# Side-chain swaps in a minibinder for a YwqK family antitoxin

The target is a toxin-antitoxin system YwqK family antitoxin from a Marinimicrobia bacterium.

Target sequence: MKTFLLVSIILLFSCSTSPNIEKSFYDNNQMRYSFEKENGKKHGLSKYWDEEGNIINTVEYFYGKIHGEWIRYYSNGRIKSITIYEFDKKNGFEKTFYENGNIKSKVLYKDDKKVSEMSRWNENGILMN

Starting binder sequence: MTLRELQLAELKAQDMPAYNILQDAVEDLVEEPGFDFDDETELTEEELKAIEERFEKLKKEKQ

Predicted complex (target, then binder):
Amino acid sequence: MKTFLLVSIILLFSCSTSPNIEKSFYDNNQMRYSFEKENGKKHGLSKYWDEEGNIINTVEYFYGKIHGEWIRYYSNGRIKSITIYEFDKKNGFEKTFYENGNIKSKVLYKDDKKVSEMSRWNENGILMN
Amino acid sequence: MTLRELQLAELKAQDMPAYNILQDAVEDLVEEPGFDFDDETELTEEELKAIEERFEKLKKEKQ
Repeated sequence: MKTFLLVSIILLFSCSTSPNIEKSFYDNNQMRYSFEKENGKKHGLSKYWDEEGNIINTVEYFYGKIHGEWIRYYSNGRIKSITIYEFDKKNGFEKTFYENGNIKSKVLYKDDKKVSEMSRWNENGILMN
Repeated sequence: MTLRELQLAELKAQDMPAYNILQDAVEDLVEEPGFDFDDETELTEEELKAIEERFEKLKKEKQ
């Protein structure tokens, strides 16, 4: 019983590895993108910046396929949109936001097809349709 | 040609700023009367021209 617990703890600590990260830079040395990779494929988080150092997109990957959240950002770092992907296809809600953080629009996708009407709000949070 | 194909061209070029300008142009246009398209629909010549003009306008505004 003790030996199995000790072996489990040792294996947990000895299996820590960092993902490969592919980086690119603009001419002004600002990071342009940063891709976490596994086995030569994007896996984990991919980040993109503009030339001014603002984060503009993050994209989650599962072994070369977009899987999870694709987030676009305003220049102030607030979320502009979130789109849910499963294996390269839009599959879930796409939401957009005003710079103040209030929801602007929402639509549901299944396999890259819009399957709901788009809900829209004004800047004060009032539904317009 | 579809909007998806335009988007993929910017992604293949690893030009995420250009991709975001394209998305902003599309979002502006779908708020106007007369434009009702999505990523999957074949773009008409009129729609493509409108997207291109809006894209160039927004690109200039960022310079």

Every structure and effect described here comes from a model's prediction of the interface, not from measurement.

## Asparagine in place of Phe37

The binder's loop residue Phe37 only grazes the target's Lys114. What does asparagine do here?

Prediction: The effect is about neutral, and the starting design remains the baseline. Asn37 makes a backbone hydrogen bond to Lys114, while the binder's Gln14 loses its packing against the target's Tyr33. The aromatic ring appears to contribute little.

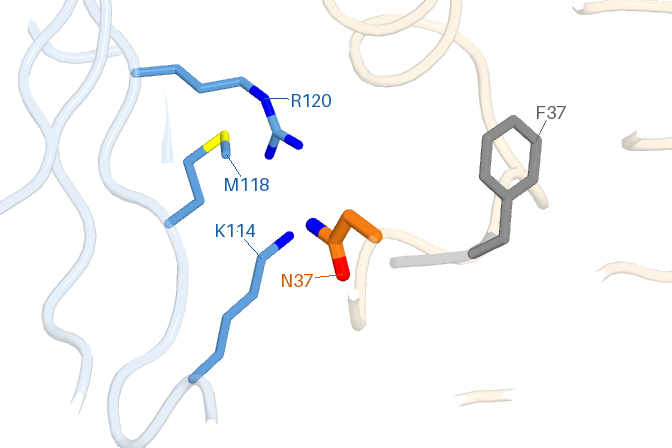
Asparagine (orange) in place of Phe37 (gray), with the target's Lys114, Met118 and Arg120 in blue. Throughout, dashed lines are the polar contacts of just the one model drawn; a bond that most other predictions lack is treated as absent in the text.

## Valine in place of Asn20

Asn20, in the binder's second helix, hydrogen-bonds to the target's Asn57 and Arg72, with a backbone bond to Arg72 as well. How does valine compare?

Prediction: The variant is far less likely to bind, by the model, and is dropped. It has no reliable placement on the target. Valine's branched hydrocarbon side chain cannot hydrogen-bond, which probably leaves polar target groups unsatisfied.

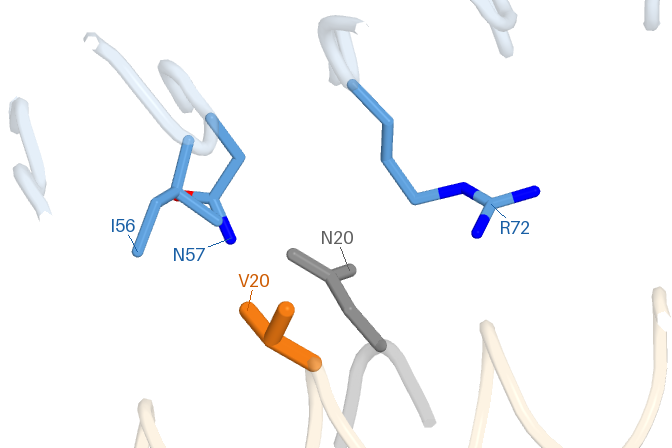
Valine in place of Asn20, with the target's Ile56, Asn57 and Arg72.

## Isoleucine in place of Tyr19, glutamine in place of Glu27

In the same helix, Tyr19 rests against the target's Trp70, and Glu27 forms a salt bridge with its Arg72. What follows from swapping both?

Prediction: The variant comes out behind, so the baseline stands. The binder shifts: Ile19 finds no lasting contact, Gln27 lies against the target's Thr96, and the binder's Met16 leaves Trp70. Losing the aromatic packing, the charge pair or both could be responsible.

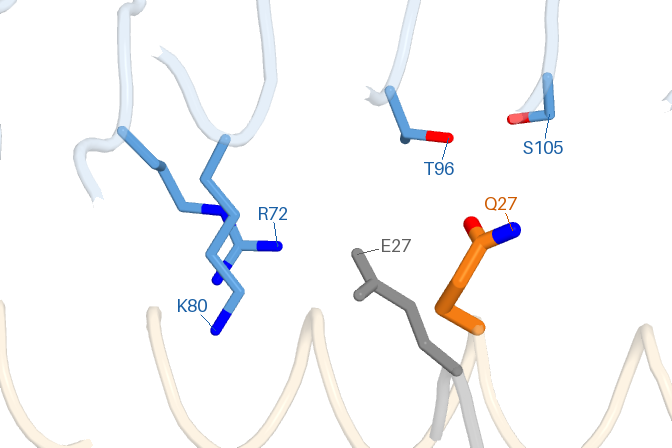
Glutamine in place of Glu27, with the target's Arg72, Lys80, Thr96 and Ser105.

## Isoleucine in place of Pro17, serine in place of Glu40

Pro17, in the binder's second helix, lies against the target's Ile56. The loop residue Glu40 sits near the target's similarly charged Asp112. How does this pair of swaps fare?

Prediction: The predicted effect is positive, and both swaps enter the baseline. Ile17 only brushes the target's Tyr26 and Ile56, while Ser40 hydrogen-bonds to its Lys113. The binder's Asp36 gains a salt bridge with the target's Lys114, though the binder's Asp39 now approaches Asp112. Removing glutamate's repulsion plausibly helps, but neither swap is tested alone.

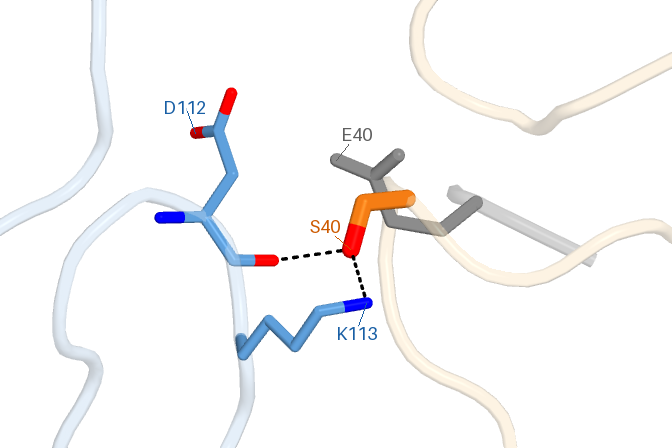
Serine in place of Glu40, with the target's Asp112 and Lys113.

## Aspartate in place of Asn20, tyrosine in place of Gln23

The binder's Asn20 bonds to the target's Asn57 and Arg72, and Gln23, a helical turn away, leans on Arg72. What do an added charge and a ring do?

Prediction: The pair is computed to be strongly unfavorable and is discarded. Asp20 forms a salt bridge with Arg72 but no longer bonds to Asn57. Tyr23 meets the target's Trp70 and Arg72 and hydrogen-bonds to its Lys90 and Glu94. The binder moves, however, and its Leu11 leaves Trp70. The new contacts seem to come at the cost of the original fit.

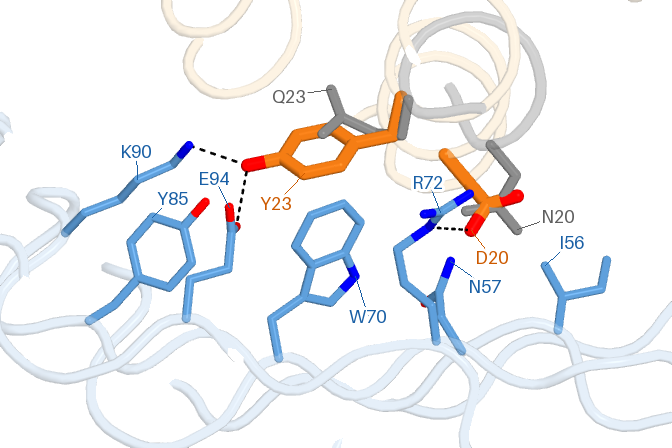
Aspartate in place of Asn20 and tyrosine in place of Gln23, with target residues including Asn57, Trp70, Arg72, Lys90 and Glu94.

## Phenylalanine in place of Asp15, threonine in place of Asp24

Asp15, in a binder loop, is in faint contact with the target's Arg32. Asp24, in the second helix, forms salt bridges with the target's Arg72 and Lys80. What happens without these two acids?

Prediction: The variant falls far behind and is not kept. The model cannot place it with confidence. Threonine cannot reproduce the salt bridges, a likely cause, although Phe15 may contribute.

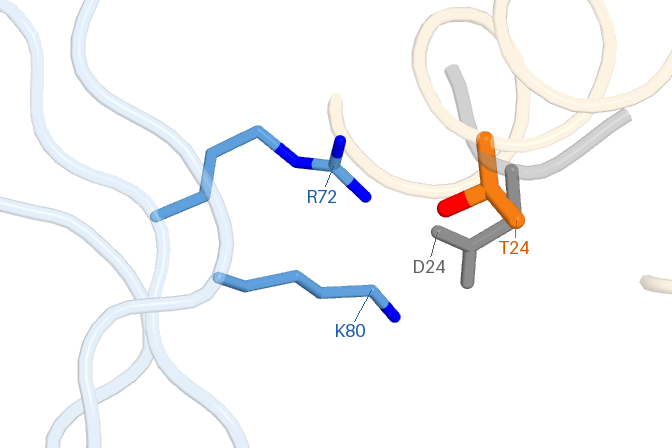
Threonine in place of Asp24, overlaid on the baseline's pose beside the target's Arg72 and Lys80.

## Glutamate in place of Asp15, leucine in place of Asp24

The binder's Asp15 again starts at the edge of the target's Arg32, and Asp24 between its Arg72 and Lys80. What if position 15 stays acidic while position 24 turns hydrophobic?

Prediction: These swaps are expected to hurt badly, and the baseline is unchanged. No dependable pose emerges. Since the change at position 15 is mild, suspicion falls on losing Asp24's charge, though that loss is never tested alone.

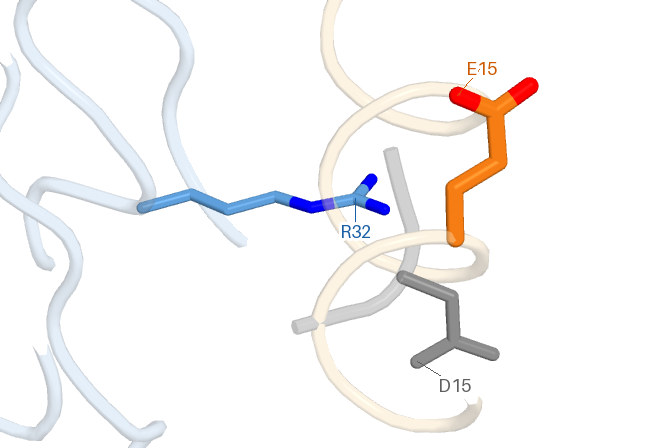
Glutamate in place of Asp15, overlaid on the baseline's pose beside the target's Arg32.

## Glutamate in place of Lys12, threonine in place of Ser40

Lys12, in the binder's first helix, has no consistent target contact, while Ser40 hydrogen-bonds to the target's Lys113. What is the effect of these swaps?

Prediction: The variant comes out ahead and becomes the baseline. Thr40 keeps the bond and adds packing against the target's Asp112; Glu12 stays out of contact. The binder's Asn20 loses its bonds to the target's Arg72 but retains the one to Asn57. Threonine's extra methyl may improve the fit, or Glu12 may suit this lysine-rich target at longer range.

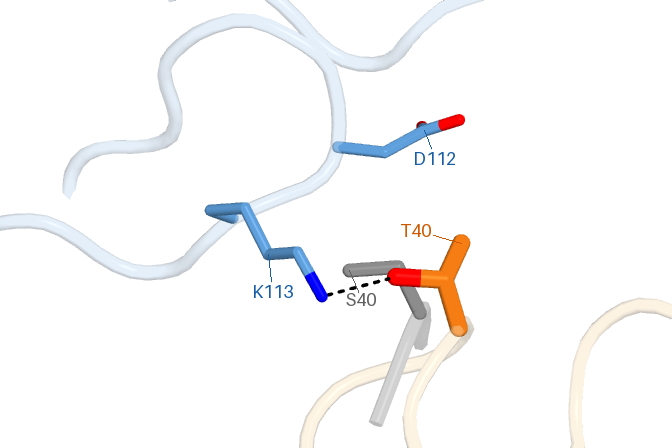
Threonine in place of Ser40, with the target's Asp112 and Lys113.

## Phenylalanine in place of Glu10

Glu10, in the binder's first helix, makes no regular contact with the target. Does an aromatic ring change anything?

Prediction: The swap is computed to be favorable and joins the baseline. Phe10 has no regular contact either. Elsewhere, packing is lost between the binder's Met16 and the target's Ile56, and between the binder's Asp39 and the target's Lys90. The contacts do not explain the gain.

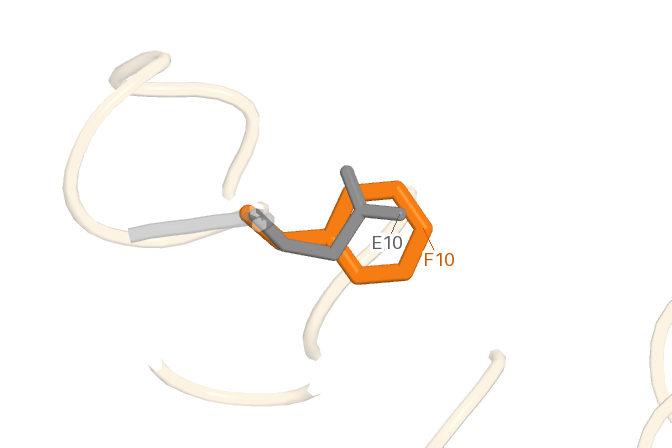
Phenylalanine in place of Glu10, with no target residue near enough to draw.

## Glycine in place of Gln14, alanine in place of Arg54

The binder's loop residue Gln14 lies against the target's Tyr33 and Phe35 and makes a backbone hydrogen bond to its Arg32. Arg54, in the third helix, has no stable target contact. What does trimming both do?

Prediction: The variant is about level with the baseline, which is retained. Gly14 gives up the packing but keeps the bond to Arg32, and Ala54 stays off the interface. The backbone may be what matters at position 14.

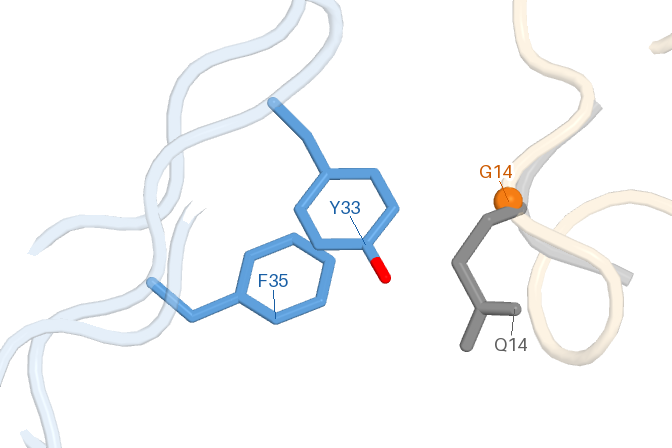
Glycine in place of Gln14, with the target's Tyr33 and Phe35.

## Alanine in place of Leu11, glycine in place of Gln14

Leu11, in the binder's first helix, presses on the target's Trp70, and Gln14 contacts the target's Arg32, Tyr33 and Phe35. How do smaller residues fare at both?

Prediction: The predicted effect is negative, and the variant is set aside. Ala11 hardly reaches the target's Tyr48 and Trp70. Gly14 keeps its backbone bond, and the binder's Asp38 gains a salt bridge with the target's Lys113. Because the previous variant tolerates glycine, lost hydrophobic cover over Trp70 is the likelier cause.

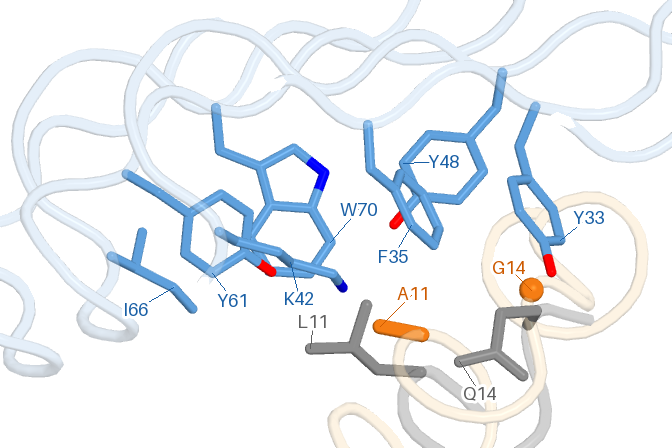
Alanine in place of Leu11 and glycine in place of Gln14, with target residues including Tyr33, Phe35, Tyr48 and Trp70.

## Aspartate in place of Gln23

The binder's Gln23 rests on the target's Arg72. What does a negative charge beside that arginine do?

Prediction: Little change is computed, and the swap is not adopted. Asp23 forms a salt bridge with Arg72, but the binder's Glu27 switches from Arg72 to the target's Lys104, which the binder's Glu31 gives up. The acids seem to trade partners without net benefit.

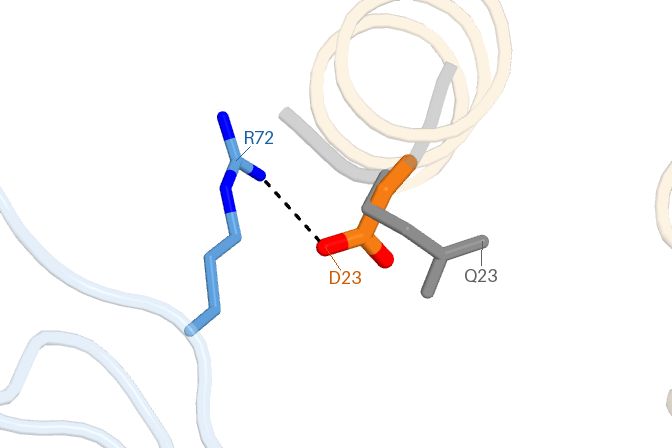
Aspartate in place of Gln23, with the target's Arg72.

## Glycine in place of Gln14

The binder's Gln14 meets the target's Tyr33 and Phe35 and bonds through its backbone to Arg32. What does glycine do alone?

Prediction: The predicted effect is roughly neutral, so the baseline keeps glutamine. The bond to Arg32 persists, and the binder's Asp38 pairs with the target's Lys113. The side chain looks dispensable, which points to Ala11 as the cause of the earlier setback with glycine.

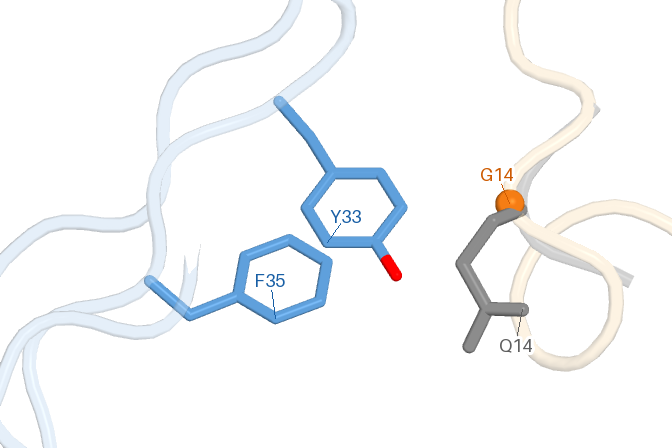
Glycine in place of Gln14, beside the target's Tyr33 and Phe35.

## Glycine in place of Gln14, isoleucine in place of Val26

Unlike Gln14, with its contacts to the target's Arg32, Tyr33 and Phe35, Val26 in the binder's second helix has no persistent target partner. How does this combination compare?

Prediction: It is less likely to bind, by the model, and is not carried forward. Gly14 keeps its backbone bond, Ile26 gains no partner, and the binder's Asn20 regains a bond to the target's Arg72. Glycine alone is neutral, which implicates isoleucine. The contacts offer no reason; its extra bulk might disturb the binder's own packing.

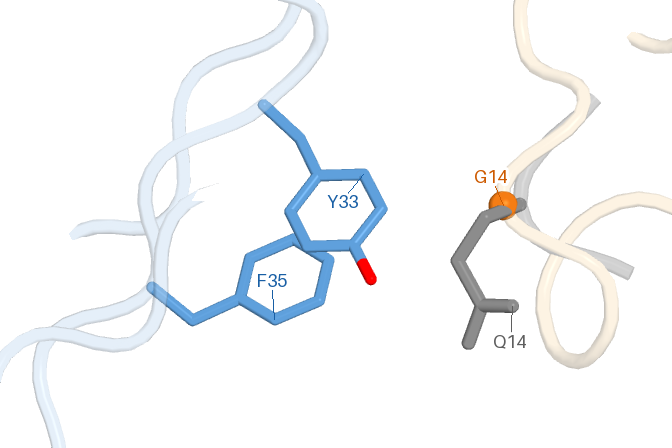
Glycine in place of Gln14, shown with the target's Tyr33 and Phe35.

## Alanine in place of Arg54

Arg54, in the binder's third helix, has no sustained contact with the target. What does alanine do alone?

Prediction: The variant comes out about even, leaving the baseline as it is. Ala54 also makes no contact, consistent with a position that has little role in the interface.

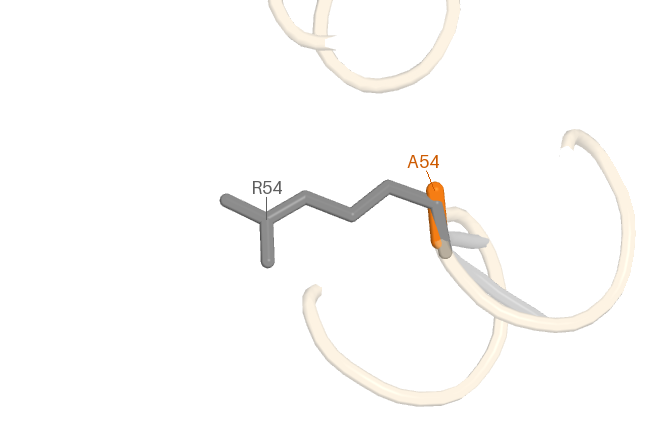
Alanine in place of Arg54, with no target residue within drawing distance.

## Alanine in place of Leu11, isoleucine in place of Val26

The binder's Leu11 covers the target's Trp70, while Val26 lies off the interface. What comes of shrinking one and enlarging the other?

Prediction: The pair is expected to hurt and is dropped. Neither new residue holds a target contact. Each swap also comes out behind when combined with glycine at position 14, so both may contribute.

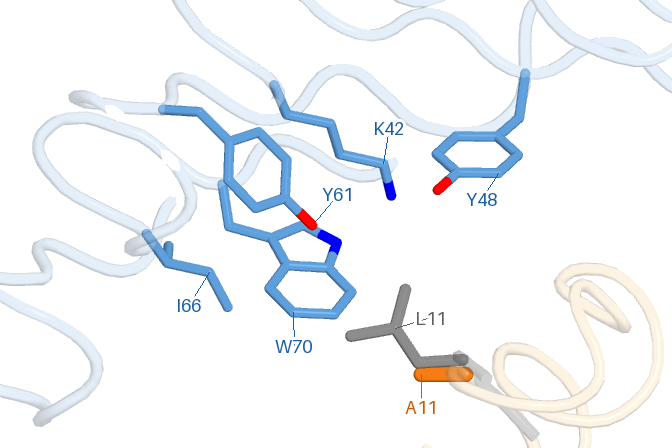
Alanine in place of Leu11, with the target's Lys42, Tyr48, Tyr61, Ile66 and Trp70.

## Phenylalanine in place of Tyr19, tyrosine in place of Thr40

The binder's Tyr19 lies on the target's Trp70, and Thr40 touches its Asp112 and bonds to its Lys113. How do these aromatic replacements fare?

Prediction: The predicted effect is strongly negative, and the baseline holds. The binder's position becomes uncertain. Tyrosine may be too bulky for a site that accommodates serine and threonine, but the missing hydroxyl at position 19 could also matter.

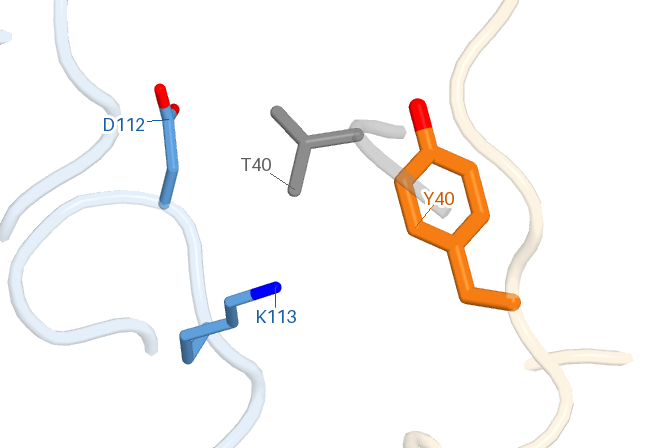
Tyrosine in place of Thr40, overlaid on the baseline's pose beside the target's Asp112 and Lys113.

## Proline in place of Glu27

Glu27, in the binder's second helix, pairs with the target's Arg72. What does proline do here?

Prediction: The swap is computed to be highly unfavorable and is rejected. No trustworthy pose results. Proline removes the charge and lacks the backbone amide hydrogen a helix needs, so it probably distorts this contact helix too.

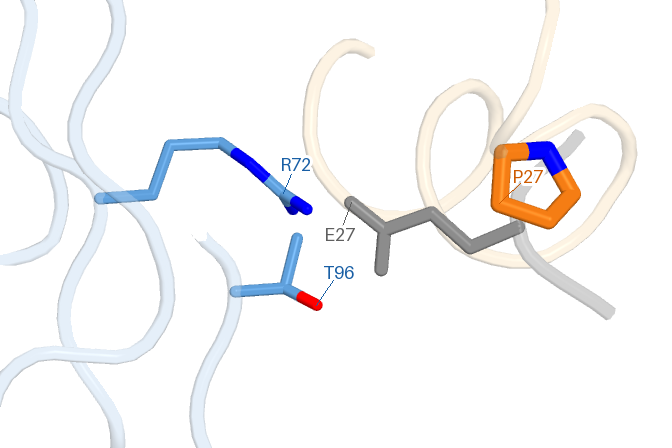
Proline in place of Glu27, overlaid on the baseline's pose beside the target's Arg72 and Thr96.

## Tyrosine in place of Asn20

In the current baseline, the binder's Asn20 hydrogen-bonds to the target's Asn57. How does a larger polar residue compare?

Prediction: The variant comes out far behind and is not kept. The model finds no convincing arrangement. Taken with the valine and aspartate variants, this suggests a site that needs a compact, neutral amide.

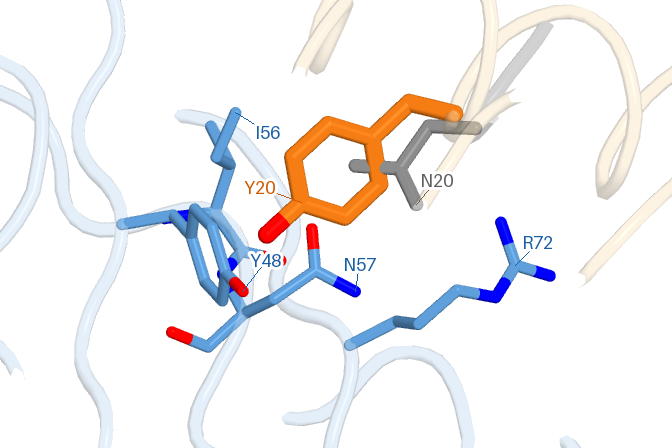
Tyrosine in place of Asn20, overlaid on the baseline's pose beside the target's Tyr48, Ile56, Asn57 and Arg72.

## The final design and what the target wants

The best design carries Phe10, Glu12, Ile17 and Thr40. It comes out far ahead of the start in the prediction, with a confidently modelled interface.

Final binder sequence: MTLRELQLAFLEAQDMIAYNILQDAVEDLVEEPGFDFDDTTELTEEELKAIEERFEKLKKEKQ

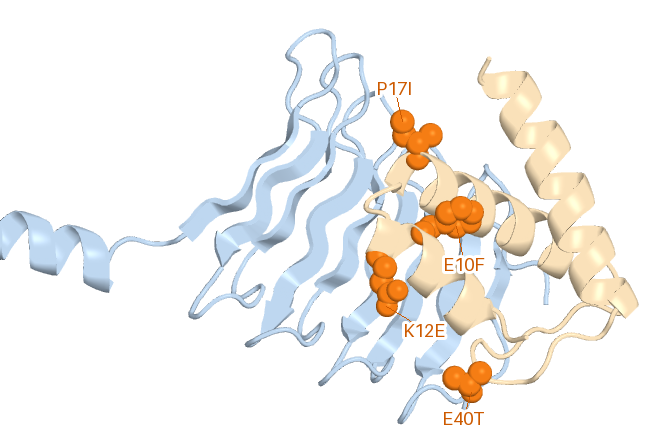
The final complex, with the target pale blue, the binder pale orange and the side chains that differ from the start as orange spheres.

The predictions favor a binder that covers the target's Trp70 with sizeable hydrophobic or aromatic side chains, here Leu11, Met16 and Tyr19. Next to these, they favor asparagine at binder position 20, bonded to the target's Asn57. The target's basic patch calls for acids on an unbroken helix: Asp24 for Arg72 and Lys80, Glu27 for Arg72, and Glu31 for Lys104. A further acid at position 23 adds no predicted benefit.

In the binder's loop, the model favors a small hydroxyl-bearing residue at position 40, facing the target's Asp112 and Lys113, with Asp36 and Asp39 pairing with the target's Lys114 and Lys90. Binder positions 14 and 37 bond through their backbones and tolerate the replacements tried, as does the non-contacting position 54. Phe10 is favored for reasons the contacts do not reveal.

The predictions argue against replacing Asn20, shrinking Leu11, enlarging Val26 or putting proline at position 27. On the evidence of paired swaps only, they also discourage removing Asp24's charge, altering Tyr19, or placing an acid or a bulky ring at position 40.